Side-chain changes in a minibinder against a DUF721 domain-containing protein

The target was a DUF721 domain-containing protein from Micavibrio aeruginosavorus, possibly a single domain of it.

Target sequence: MTGKIFSRKYIMLGRLVTHWADIVGADVADRCHPAELRFRKVPNQKHAEVSLDIAAGSADATLLHYRKDLILERINQIFGEQLVAAIRFVPLVVSEQDRKKRAAALRPRKPLSATQSLELNQLLEKVEDPDIKERLARLGTSILQDRQT

Starting binder sequence: SASFLDRLARGGSLASRTARGLQEAYRSRNIELVRVFMRLARFRADRIPFRSVAYAAKAMLEELEEEQ

Backbone model:
């Protein structure tokens, strides 16, 4: 596997996120999101079959299923070819949000490790504006501290 | 198109703050800052909101780099 294939998945998902309201409809776009692209090798085929997992609640999944052919058409128009062949609906992960809110309220934040601090400082090395650098350092510290749970 | 990212950006979560920063960097066509926000979001790409921000940032970087 080369870096091209890994980058292709990230690029495809990024395009979907960027155009999401146009793909699924403005009426549901804020209640669902693309979750994963799955590539499956098919025997005797040159190209893998691609499917999209959409995270949505059960009521919205029913609506989106009704729109399935239109959603697929719009996705493939964005990619310029018939790449995605199927859609699958997966549950929204609500418990992660509740767990994160509860954990943040109950636990003191741990200091960053030396490795985490070095990684963050290297990330910000090229940011020249000191006010922006300070804001980004605070944000990055908070994100890394959230990861420790 | 950008409705999920716009809605995420309105919230108070860490992912929301990252999404807002990414959008500002993108509007300013600041490739370096878009890359910084992508890498920040990747710290928590195990979580869907952060993963979505990272995916959006990657697409924005590709677009900006192609505008050369």
């Amino acid at each position: 596997m080369t870096g091209k294939i890994f980058s292709r998945k990230y690029i495809m998902l990024g395009r979907l996120v960027t155009h999401w309201a146009d793909i699924v409809g403005a009426d549901v776009a804020d209640r669902c999101h693309p979750a994963e692209l799955r590539f499956r090798k098919v025997p005797n085929q040159k190209h893998a079959e691609v499917s999209l997992d959409i995270a949505a609640g059960s009521a919205d999944a029913t609506l989106l299923h009704y729109r399935k052919d239109l959603i697929l058409e719009r996705i493939n128009q964005i990619f310029g070819e018939q790449l995605v062949a199927a859609i699958r609906f997966v549950p929204l992960v609500v418990s992660e949000q509740d767990r994160k809110k509860r954990a943040a309220a109950l636990r003191p934040r741990k200091p960053l490790s030396a490795t985490q601090s070095l990684e963050l400082n290297q990330l910000l090395e090229k940011v020249e504006d000191p006010d922006i650098k300070e804001r980004l350092a605070r944000l990055g510290t908070s994100i890394l501290q959230d990861r420790q749970t | 198109s950008a409705s999920f990212l716009d809605r995420l950006a309105r919230g108070g979560s860490l992912a929301s703050r990252t999404a807002r920063g990414l959008q500002e960097a993108y509007r300013s066509r600041n490739i370096e800052l878009v890359r910084v926000f992508m890498r920040l979001a990747r710290f928590r790409a195990d979580r869907i909101p952060f993963r979505s921000v990272a995916y959006a940032a990657k697409a924005m970087l590709e677009e900006l780099e192609e505008e050369q």

All structures and effects described here were predicted by modelling, and none was checked by experiment.

The first variant combined D6L in binder helix 1 with F43Y in helix 3 and was computed to be strongly favorable. Neither aspartate nor leucine at position 6 touched the target consistently. F43 had packed against target E119, L123, I143 and L144, and tyrosine, which adds a hydroxyl to the same ring, kept all but L123. The binder also shifted, losing the contacts of F4 with target H33 and R7 with target D30, along with a hydrogen bond from R44 to the backbone of target D146. These contacts did not explain the gain, and neither change could be credited alone. The pair became the baseline.

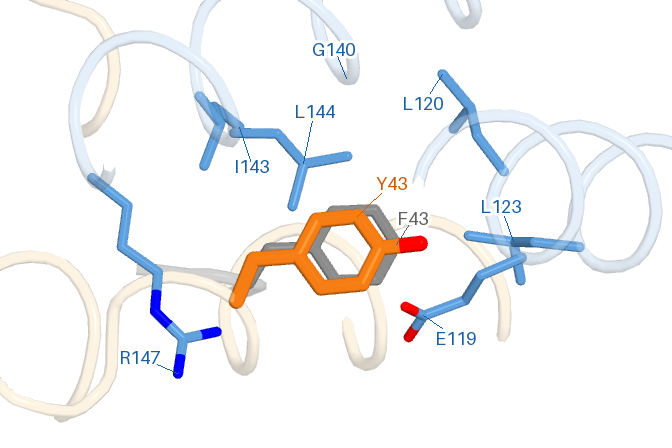
F43Y, with the old side chain in gray, the new one in orange, and target residues including E119, L123, I143 and L144 in blue. Dashes in these pictures mark polar contacts in a single prediction; the discussion ignores those that don't recur across predictions.

L6H, at the same helix 1 position, was computed to be unfavorable. Histidine, like leucine, made no lasting contact with the target, although the binder moved and its F4 came against target V17. The effect may have been indirect, since leucine favors a helix more than histidine does. L6 was retained.

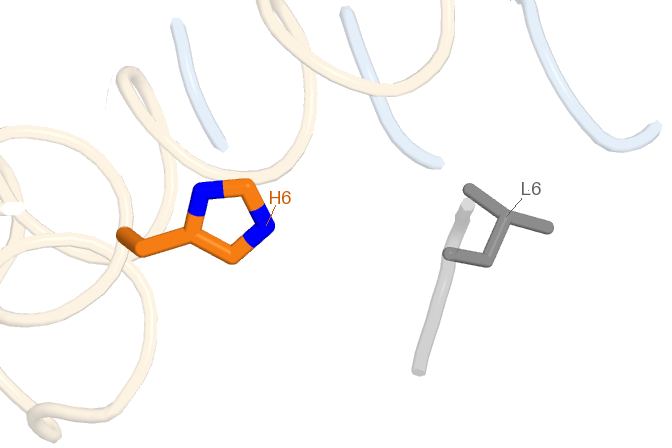
L6H, with the old binder laid onto the new pose and no target residue near enough to draw.

A19Q in helix 2 was computed to be roughly neutral. Alanine had rested against target T18, whereas the longer glutamine lay against target V17. Elsewhere, binder I48 and R51 gained contact with target Y10, and binder A56 with target G14. The site apparently had room for a larger polar side chain, but the added contacts brought no clear advantage, and the baseline stood.

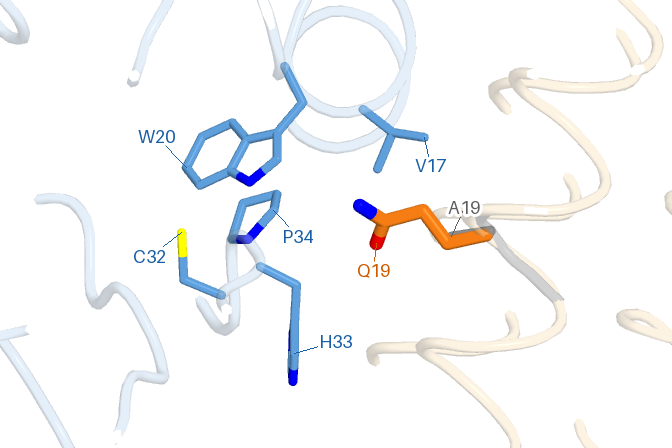
A19Q near target V17, H33 and P34, with the old binder laid onto the new pose.

Pairing L40N in helix 3 with V53I in helix 4 proved strongly unfavorable in the calculations, and no reliable binding arrangement was predicted. L40 had packed against target L123, while V53 had no persistent partner. A polar amide is a poor substitute for leucine against a hydrophobic surface, which made L40N the likelier cause, although the effects were not separated. Neither change was kept.

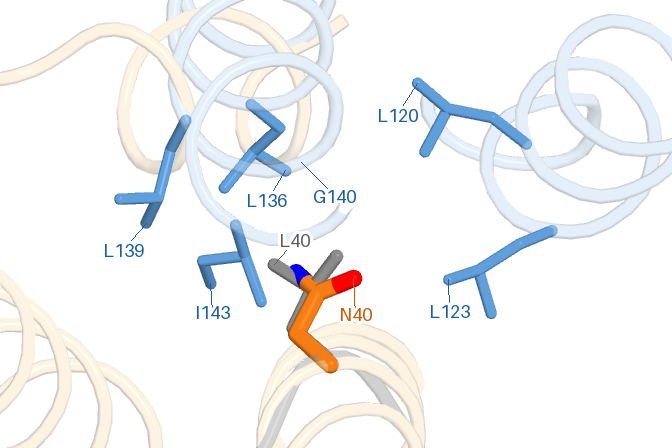
L40N among target L120, L123, L136 and I143, with the variant laid onto the earlier design's pose.

E32L in helix 3 was computed to be favorable. Glutamate had only grazed target K126, but leucine packed against both K126 and V127 in that target loop. A close approach between binder R47 and target K101, both positive, also disappeared. Although glutamate might seem the natural partner for lysine, the result suggested that nonpolar contact with the valine and the lysine's hydrocarbon stem was worth more here. L32 joined the baseline.

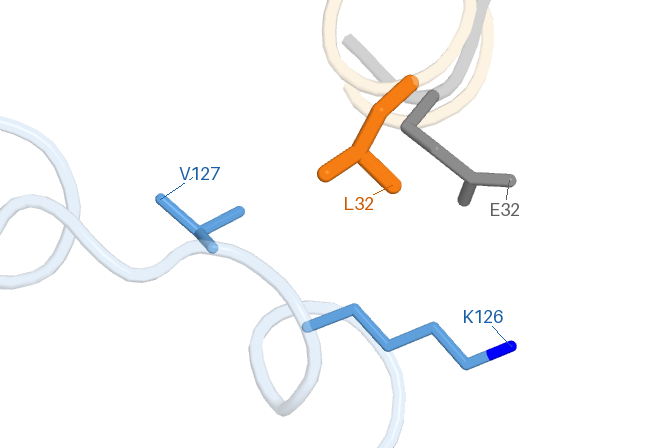
E32L beside target K126 and V127.

For F37A in helix 3 together with E62S in helix 4, the computed effect was strongly unfavorable, and the binder could not be placed with confidence. F37 had lain against target L136, whereas E62 had no stable contact in the baseline. Removing the ring probably left a gap in the hydrophobic packing, though the serine may also have contributed. The pair was discarded.

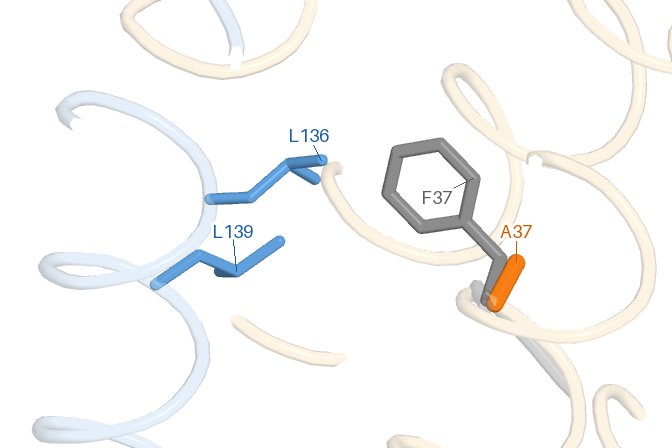
F37A with target L136 and L139.

S13E, in the loop after helix 1, and Y55K, in helix 4, were together computed to be unfavorable. Serine's marginal contact with target D30 vanished, as did tyrosine's packing on target Y10, and neither new residue found a regular partner. The binder shifted, parting L5 from target D131 and R135, and A19 from target V17. Loss of the aromatic contact or repulsion between glutamate and target D30 could each have been responsible. The baseline was unchanged.

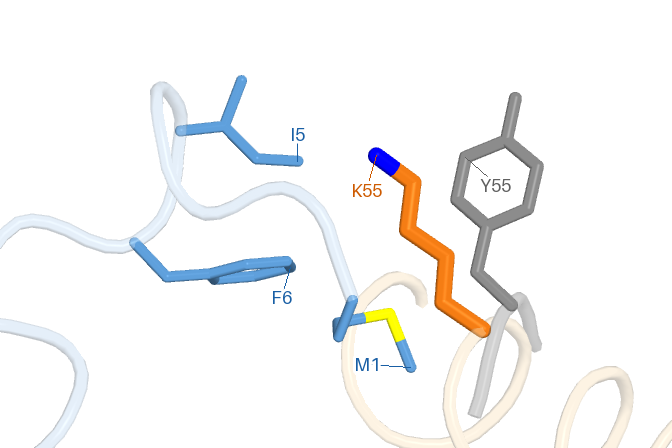
Y55K near target M1, I5 and F6, with the old binder laid onto the new pose.

Y55F alone made essentially no computed difference. Phenylalanine packed against target Y10 as tyrosine had, which suggested that the ring supplied the contact and the hydroxyl was dispensable. With nothing gained, Y55 stayed.

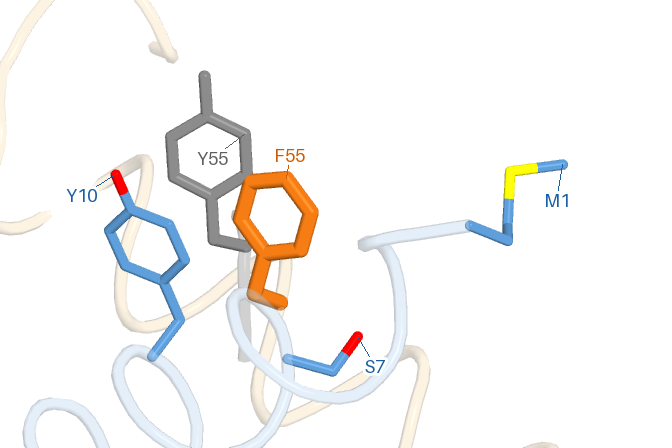
Y55F with target M1, S7 and Y10.

L40M in helix 3 was computed to be strongly unfavorable. Where leucine had met target L123, methionine gave no dependable model of the complex. Both residues are hydrophobic and similar in size, but methionine is unbranched and more flexible. Together with the earlier asparagine variant, this suggested that the site depended on leucine's shape as well as its nonpolar character. L40 was kept.

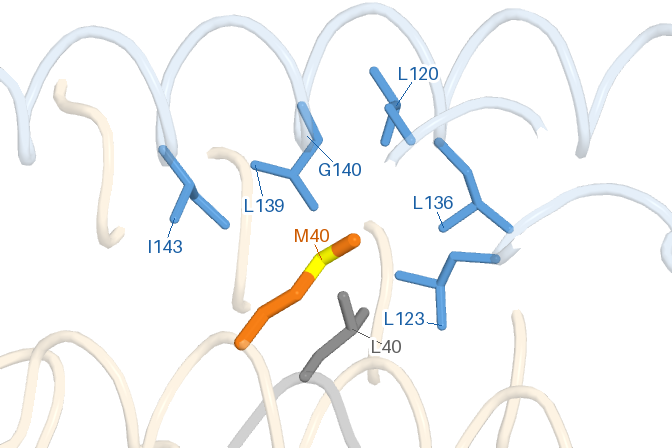
L40M among target L120, L123, L136 and I143, with the variant laid onto the earlier design's pose.

One helical turn away, V36D was also strongly unfavorable by computation. Valine had packed on target L123, and with aspartate no convincing placement of the binder emerged. A carboxylate pressed against leucine would lose water without gaining a polar partner, a likely source of the penalty. The change was dropped.

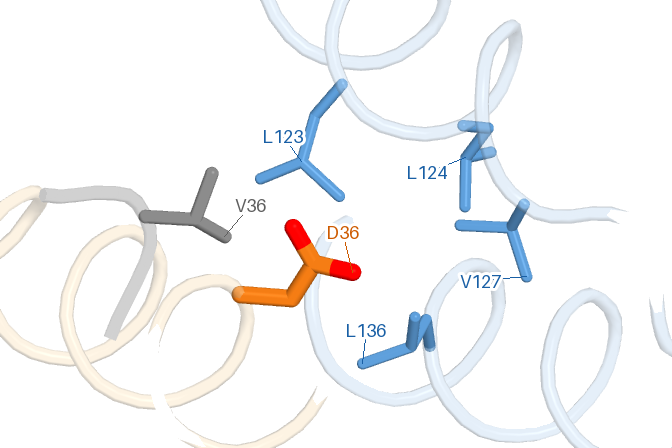
V36D with target L123, L124, V127 and L136.

K58E, a charge reversal in helix 4, was computed to be strongly favorable. Lysine had touched target Y10 and I11 in the starting design but had no sustained contact in the baseline, and glutamate made none either. Elsewhere, binder R20 gained a hydrogen bond to the backbone of target T18, L5 left target R135, and R47 again approached the like charge of target K101. Direct contacts at position 58 could not account for the result. Longer-range attraction to the target's basic N-terminal region was one possibility. E58 was carried into the baseline.

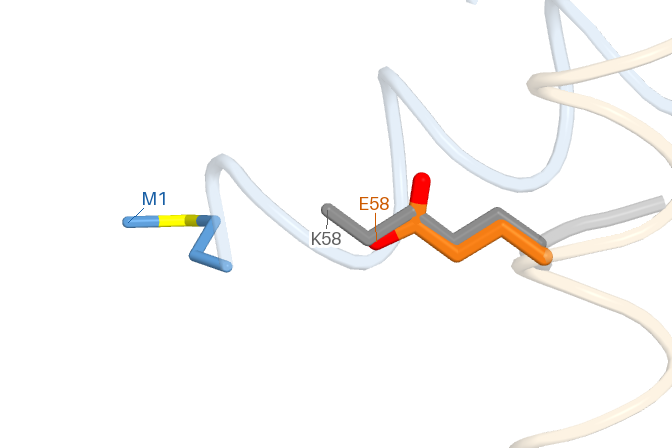
K58E near target M1.

The combination of R39W in helix 3 and Y55W in helix 4 was computed to be strongly unfavorable. R39 had packed on target L123, and tryptophan extended this to target E119 and L144, while W55 kept the contact with target Y10. Binder L5, V36 and L40 gained contacts, and R44 moved away from target K101, but both Y43 and R44 lost their packing on target I143. The bulky ring at position 39 may have disturbed these neighbors, although the part played by W55 was unresolved. Neither tryptophan was adopted.

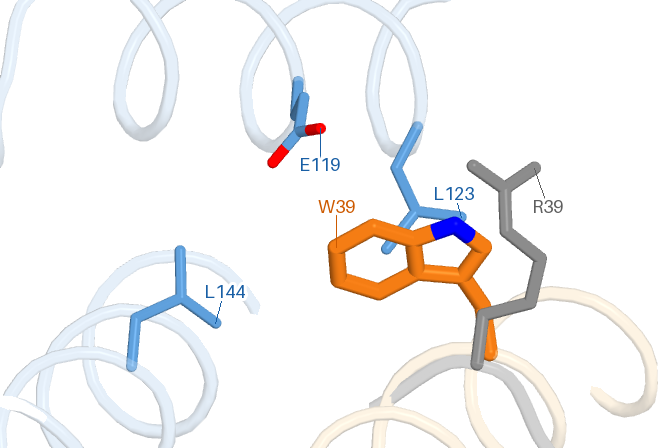
R39W with target E119, L123 and L144.

R17I in helix 2 with L40W in helix 3 gave a strongly unfavorable computed result, with no trustworthy arrangement of the complex. R17 had rested on target L139 and L40 on target L123. Tryptophan was plausibly too large for a site that had not accepted even methionine, but the simultaneous loss of arginine prevented a firm assignment. The baseline remained as it was.

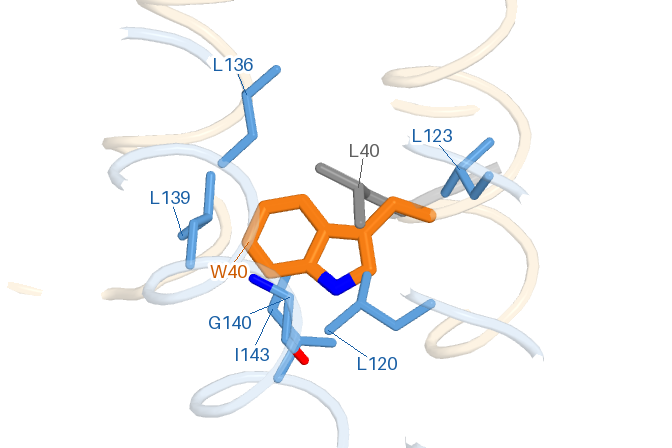
L40W among target L120, L123, L136 and I143, with the variant laid onto the earlier design's pose.

R44F in helix 3 was computed to be strongly unfavorable and left the binder's position uncertain. Arginine had packed against target I143 and R147, formed a salt bridge with target D146, and donated a hydrogen bond to that residue's backbone. Phenylalanine can provide packing but neither polar interaction. These interactions apparently outweighed the cost of arginine's proximity to target K101, and R44 was preserved.

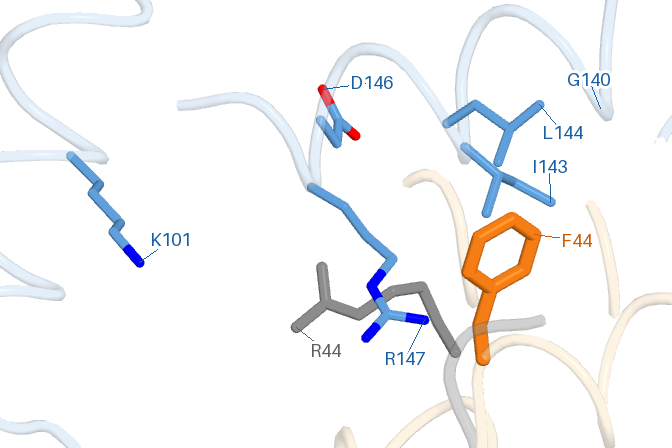
R44F with target K101, I143, D146 and R147.

The calculations found R39N in helix 3 strongly unfavorable. Asparagine still touched target L123, as arginine had. Binder L5 regained target R135, while R20 lost its hydrogen bond to the backbone of target T18. The local contacts did not explain so large an effect. Since the tryptophan-containing variant had also fared poorly, arginine's charge or its long, flexible chain may have mattered. R39 remained.

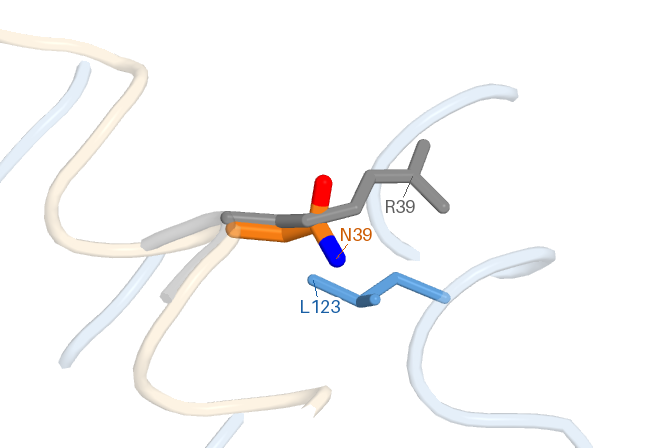
R39N beside target L123.

L8Q in helix 1 with F37W in helix 3 was computed to be strongly unfavorable. Leucine's faint contact with target R135 disappeared, while tryptophan kept phenylalanine's contact with target L136 and also reached L139. Binder E24 formed a salt bridge with target R135, and L33 met target V127 and I132. However, L32 lost target V127, I48 lost target A35, and R20 lost its hydrogen bond to target T18. The larger ring may have displaced the interface, or glutamine may have loosened the binder's own packing. Both changes were set aside.

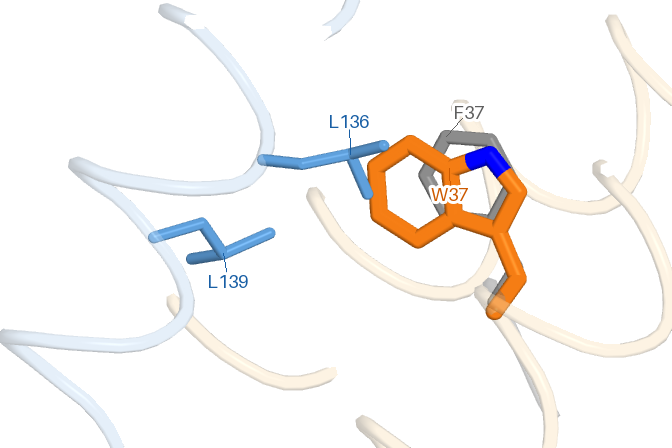
F37W with target L136 and L139.

The best design overall carried D6L, E32L, F43Y and K58E. It was computed to be far more favorable than the starting binder, and its interface was predicted with confidence.

Final binder sequence: SASFLLRLARGGSLASRTARGLQEAYRSRNILLVRVFMRLARYRADRIPFRSVAYAAEAMLEELEEEQ

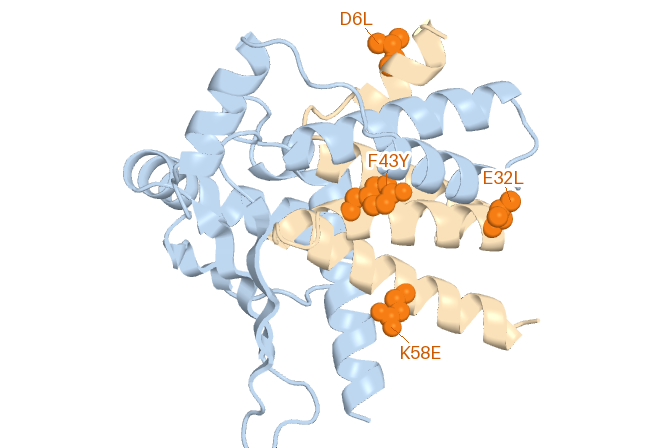
The final complex, with the target in pale blue, the binder in pale orange, and side chains that differ from the start as orange spheres.

For this target, the predictions favored closely fitted hydrophobic packing from binder helix 3: valine at 36 and leucine at 40 against target L123, and leucine at 32 against target K126 and V127. Phenylalanine at 37 met target L136 and tyrosine at 43 met target I143 and L144, though neither was varied alone. Arginine was preferred at 44, where it paired with target D146, and at 39, for less evident reasons. In helix 4, tyrosine and phenylalanine at 55 served about equally against target Y10, while helix 2 added contacts with target V17 and T18. Without directly touching the target, leucine was favored over histidine at 6 and glutamate over lysine at 58.

The predictions argued against a negative charge at 36, replacement of L40 even by a similar hydrophobic residue, and removal of either arginine at 39 or 44. Every variant that introduced tryptophan was unfavorable, although each carried a second change. Extra contacts were a poor guide by themselves, particularly when established ones were lost in exchange.